# Side-chain swaps in a minibinder against Fusobacterium LptC

The surface covered by the binder was made up of several strands, a short helical segment and a loop bearing neighbouring leucine and phenylalanine side chains. It belongs to the LPS export ABC transporter periplasmic protein LptC from Fusobacterium, and the sequence used may represent one domain of that protein. All structures and binding effects described here were computed, and experiments would be needed to confirm them.

Target sequence: MEKIKYFLLFLIINLITFGKSIDSIKDITFEVEEKLYMNNDTKKSEYVIKYIKPDFIRKEVLKPELNKGEIYIYSEGKKIVYLPLFDQISEENIVNGEDNTLESLNYIMKEKELKDGEMTLKNGITLKLEKLKKVSGYTLPESLTIYDGKIKVASLKIKNYRIDSNLNREELALHD

Starting binder, 63 residues: NEELKRELHRLLRELFRSGPTDLSEEEKEEVADKVEKIMKKFGYDEDEAEYVAEKLFRILRNQ

Helix 1 of the binder lay against target loop residues Leu85 and Phe86. Helix 3 reached from target Leu66 across Leu83 and Phe86 to a polar edge that included Glu70, Tyr72 and Glu92. Each mutant was made from, and compared with, the baseline, meaning the best design up to that point. All swaps were in the binder.

## The target loop and Leu66

With Leu4→Lys + Lys5→Gln, predicted binding was greatly reduced. Both original helix 1 residues had rested against target Leu85, and the mutant could not be placed reliably on the target. A charge in place of leucine may have suited this nonpolar contact poorly, as may the shorter hydrocarbon stem of glutamine, but the two effects could not be separated.

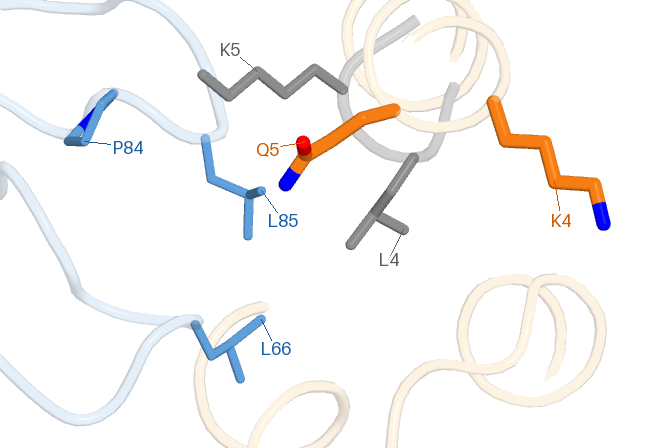
Leu4→Lys + Lys5→Gln, overlaid on the earlier design's pose near target Leu66, Pro84 and Leu85, with old side chains gray, new ones orange and target residues blue. Each close-up shows one of several predicted models, with close polar atoms joined by dashes; a bond that most other predictions lack is treated as absent in the text.

The Met39→Ala + Leu56→Phe mutant was predicted to bind far more weakly. Binder Met39, in helix 2, had touched target Leu66, while Leu56, in helix 3, had met target Phe86. No dependable pose emerged. Alanine may have left a gap at one contact, or the rigid phenyl ring may have crowded the other.

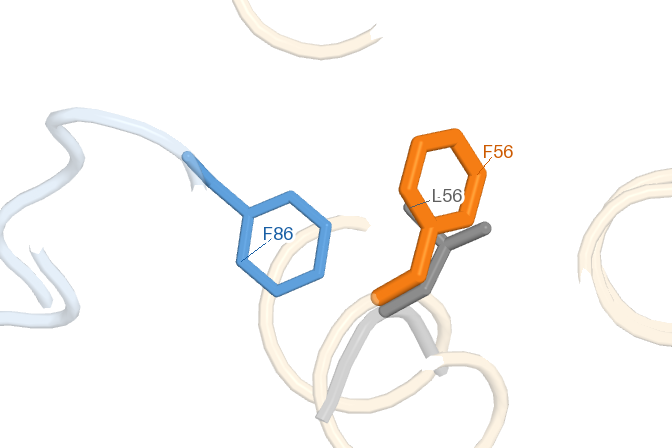
Leu56→Phe beside target Phe86.

Leu4→Lys + Val52→Tyr gave a much lower predicted affinity. Besides altering the contact with target Leu85, it replaced a small helix 3 residue that sat between target Leu66 and Phe86. The binding geometry became uncertain. Tyrosine was plausibly too bulky for that space, although Leu4→Lys, shared with an earlier weakened mutant, could also have been responsible.

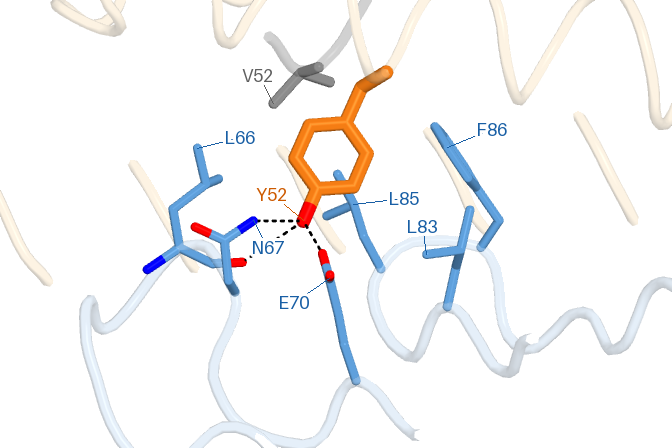
Val52→Tyr among target Leu66, Asn67, Glu70, Leu83, Leu85 and Phe86.

## The periphery and the polar edge

With Phe16→Ile + Thr21→Lys, predicted binding was greatly improved. Neither position, in helix 1 and the following loop respectively, made steady contact with the target before or after. Elsewhere, binder Lys55 gained a salt bridge to target Glu70, and binder Asn62 came against target Glu92. The swaps may have subtly changed how the helices sat, but direct contacts did not explain the gain. This mutant became the baseline.

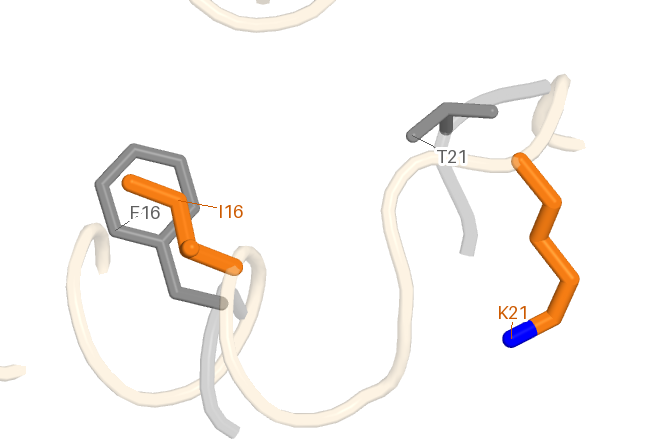
Phe16→Ile + Thr21→Lys, with no target residue near enough to be drawn.

Predicted affinity fell with Leu12→Val + Tyr51→Phe. Valine in helix 1 kept the leucine's contacts with target Phe86 and Gln88, whereas position 51 in helix 3 moved from target Asn67 to target Lys43. Binder His9 gained hydrogen bonds to the backbone of target Pro84 and Asp87, but binder Glu48 lost its contact with target Leu66, and binder Lys55 its hydrogen bond to target Tyr72. Removing the tyrosine hydroxyl may have loosened helix 3 along this polar edge, though the smaller valine could also have contributed.

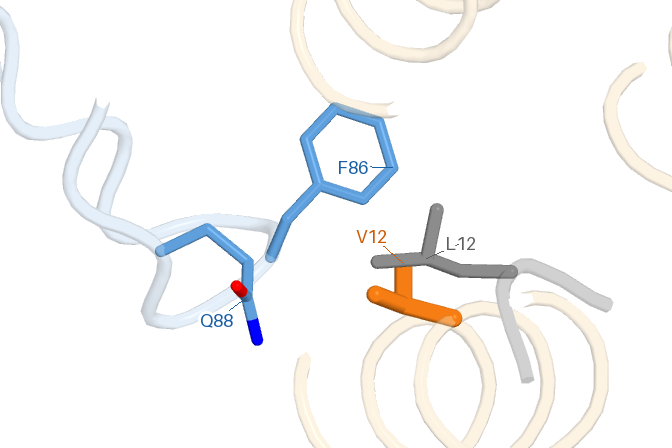
Leu12→Val next to target Phe86 and Gln88.

For Lys55→Ala + Ile59→Glu, predicted binding was far weaker. In helix 3, Lys55 had formed a salt bridge with target Glu70, hydrogen-bonded to Tyr72 and leaned against Leu83. Binder Ile59 had nestled among target Leu83, Phe86 and Gln88. The mutant had no well-defined placement. Alanine removed most of one side chain, and glutamate brought charge to a largely nonpolar patch; either could have been costly.

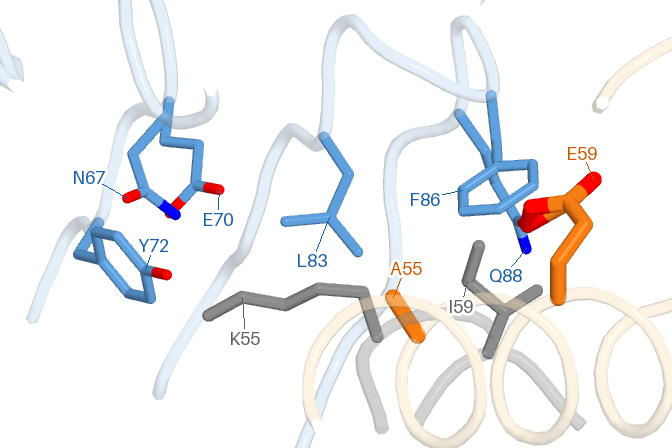
Lys55→Ala + Ile59→Glu with target Asn67, Glu70, Tyr72, Leu83, Phe86 and Gln88.

The Lys5→Leu + Arg58→Glu mutant had a much lower predicted affinity. Binder Lys5 had touched target Leu85, and Arg58, in helix 3, had formed a salt bridge with target Glu92 despite the nearby positive charge of target Lys79. The new contacts could not be modelled with confidence. Charge reversal might have turned attraction to Glu92 into repulsion, but the swap at position 5 could not be ruled out.

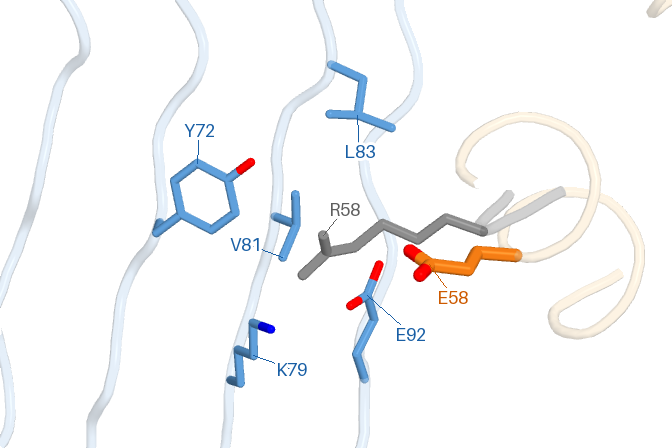
Arg58→Glu near target Tyr72, Lys79, Val81, Leu83 and Glu92.

## Around target Leu85 and Phe86

Lys5→Ser alone reduced predicted binding. Serine still touched target Leu85 and added hydrogen bonds to the backbone of Pro84 and Leu85. However, binder His9 lost its own bond to that Leu85 backbone, and the salt bridge from binder Lys55 to target Glu70 disappeared. The new bonds apparently did not compensate for these losses, and the long stem of lysine may have covered the target leucine better.

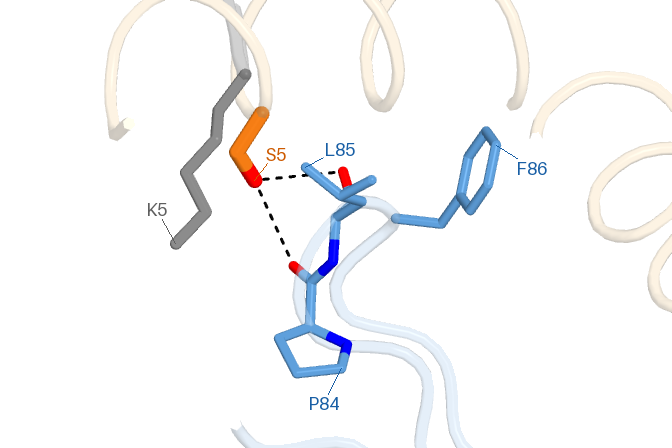
Lys5→Ser beside target Pro84, Leu85 and Phe86.

The Val52→Ile mutant was predicted to bind more weakly. Isoleucine met the same target residues as valine did in the baseline: Leu66, Leu85 and Phe86. Binder Tyr51 gained a hydrogen bond to target Tyr72, but binder Lys55 and Asn62 lost their respective interactions with target Glu70 and Glu92. One extra carbon may have been enough to nudge helix 3, suggesting a tight space and agreeing with the earlier result for tyrosine.

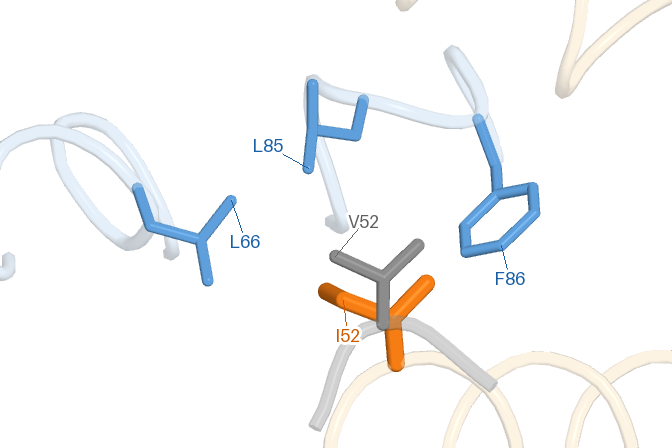
Val52→Ile against target Leu66, Leu85 and Phe86.

Predicted affinity fell sharply with His9→Tyr + Tyr44→Asp. His9, in helix 1, had hydrogen-bonded to the backbone of target Leu85 and rested against Phe86, while Tyr44, in a binder loop, had covered target Leu66. No trustworthy complex was obtained. Tyrosine may have been unable to reproduce the histidine's bonding geometry, and aspartate would have been a poor partner for a leucine side chain.

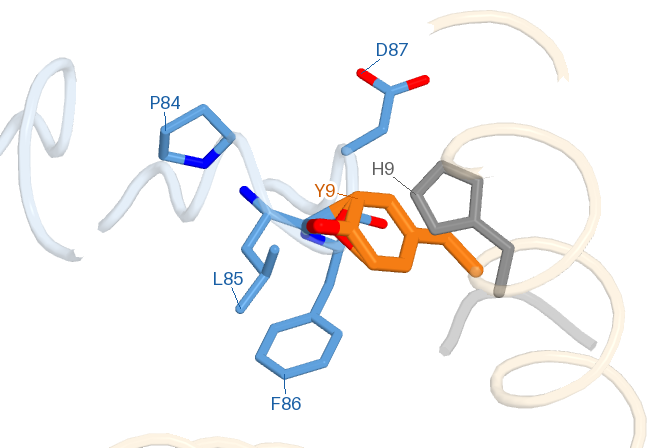
His9→Tyr at the target loop formed by Pro84, Leu85, Phe86 and Asp87.

## Helix 3 and the target strands

With Lys55→Gln, predicted binding was stronger. Glutamine kept the contact with target Leu83 but gave up the salt bridge to Glu70 and the hydrogen bond to Tyr72, while binder Arg58 gained a contact with target Val81. The contacts did not fully explain the result. A neutral amide may have been easier to bury partly beside Leu83 than a charged amine, which pays more for shedding water. The swap was carried into the baseline.

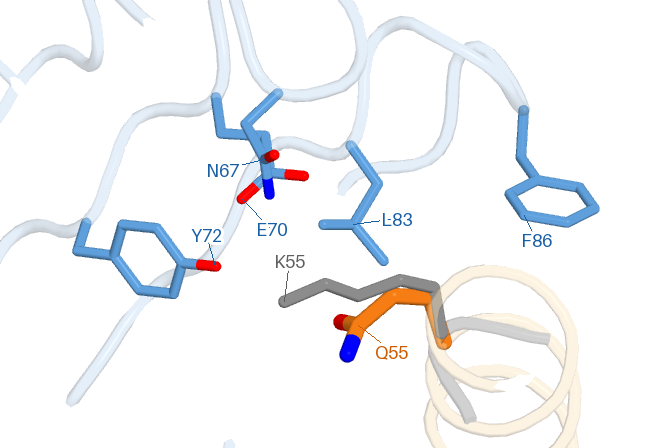
Lys55→Gln with target Asn67, Glu70, Tyr72, Leu83 and Phe86.

For Leu8→Glu + Arg58→Gly, predicted affinity was far lower. Leu8, in helix 1, had lain against target Leu85 and Phe86, and binder Arg58 had touched target Val81 and paired with Glu92. The model did not settle on a reliable pose. Glutamate put a charge at a hydrophobic contact, while glycine removed the salt-bridging side chain and may have destabilized helix 3. Their shares of the loss were unresolved.

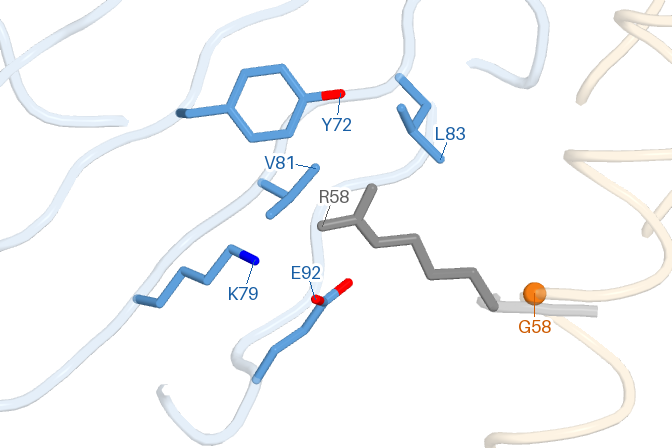
Arg58→Gly, overlaid on the earlier design's pose near target Tyr72, Lys79, Val81, Leu83 and Glu92.

## Helix 1 and its neighbours at the target loop

Lys5→Arg + Leu56→Met greatly reduced predicted binding. Arginine stayed against target Leu85 and added a hydrogen bond to the Pro84 backbone, and methionine still touched target Phe86. Binder His9 lost a hydrogen bond to the backbone of that phenylalanine. Such modest changes did not account for so large a drop, though the more flexible methionine may have fitted less snugly than leucine.

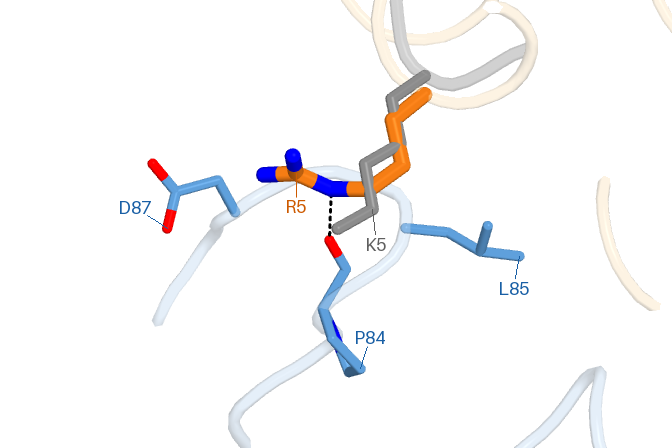
Lys5→Arg near target Pro84, Leu85 and Asp87.

Predicted binding was weaker for Lys5→His + Leu8→Phe. Both rings kept their predecessors' partners, target Leu85 for position 5 and both Leu85 and Phe86 for position 8. Binder His9 gained a contact with target Asp87 but lost its bond to the Phe86 backbone, and binder Arg58 no longer reached target Val81. The stiffer side chains may have shifted helix 1 against the loop.

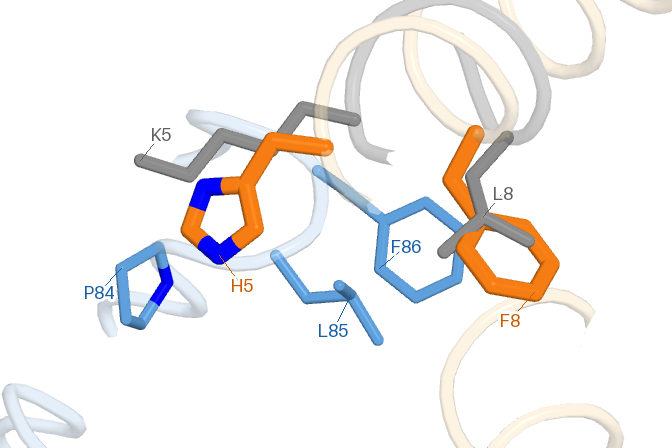
Lys5→His + Leu8→Phe beside target Pro84, Leu85 and Phe86.

Predicted affinity rose with His9→Arg + Tyr51→Glu. Histidine had hydrogen-bonded to the backbone of target Leu85 and Phe86; arginine instead bonded to that of Pro84 and Leu85 and lay against Phe86 and Asp87. Its length and multiple hydrogen-bond donors plausibly suited this loop. Binder Glu51 kept the tyrosine's hydrogen bond to target Asn67 but lost the one to Glu70, whose like charge was now close by.

Binder Gln55 picked up a hydrogen bond to target Glu70 and a contact with Phe86. Meanwhile, binder Leu4 left target Leu85, and binder Arg58 lost its packing against target Val81 and Glu92 while keeping the salt bridge. Neither swap could be credited alone, and both entered the baseline.

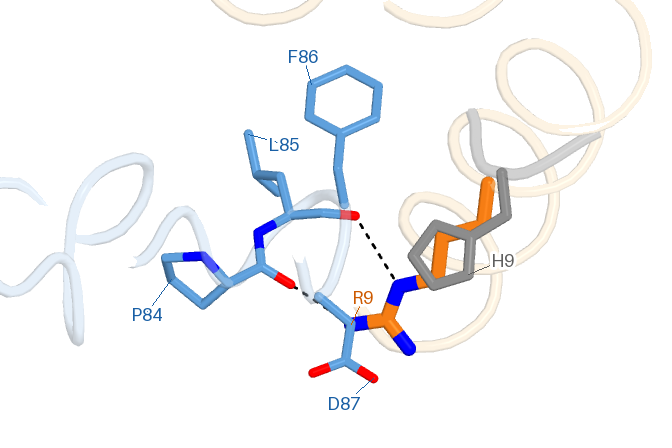
His9→Arg against target Pro84, Leu85, Phe86 and Asp87.

## The binder's first loop and helix 2

With Pro20→Ile + Glu36→Leu, predicted binding was essentially unchanged. Neither the loop position nor the helix 2 position engaged the target consistently in either design, so the added hydrophobic side chains probably had no target surface to cover. The baseline was retained.

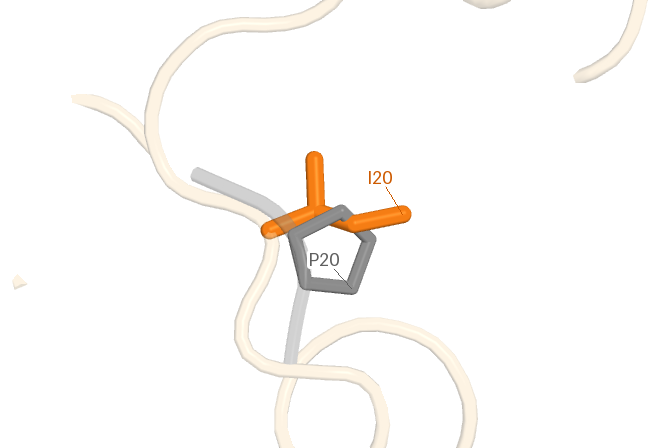
Pro20→Ile, with no target residue within drawing range.

## The resulting interface

The best design carried His9→Arg + Phe16→Ile + Thr21→Lys + Tyr51→Glu + Lys55→Gln. Its interface was modelled with confidence, and its predicted affinity was much higher than that of the starting binder.

Final sequence: NEELKRELRRLLRELIRSGPKDLSEEEKEEVADKVEKIMKKFGYDEDEAEEVAEQLFRILRNQ

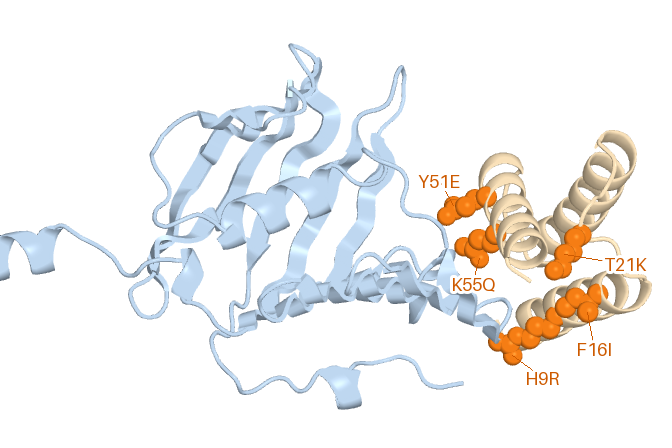
The whole final complex, with the target pale blue, the binder pale orange and side chains that differ from the start as orange spheres.

The predictions favored close nonpolar coverage of target Leu66, Leu83, Leu85 and Phe86. Binder Leu8, Leu12, Val52, Leu56 and Ile59 surrounded the phenylalanine, while Met39 and Tyr44 helped cover Leu66. Position 52 preferred the compact valine, and no mutant that replaced Lys5, beside target Leu85, matched its baseline.

Around this core, the favored design had a long hydrogen-bond donor at binder position 9 for the target loop backbone, a polar residue at 51 for target Asn67, a neutral amide at 55 between target Leu83 and Glu70, and a positive charge at 58 for target Glu92. Ile16 and Lys21 were worth keeping as a pair, despite making no steady target contact. With the caveat that most swaps were tested in pairs, the predictions argued against adding charge or bulk to the hydrophobic contacts, shrinking their side chains, removing Arg58, or valuing a new hydrogen bond without checking what was lost elsewhere.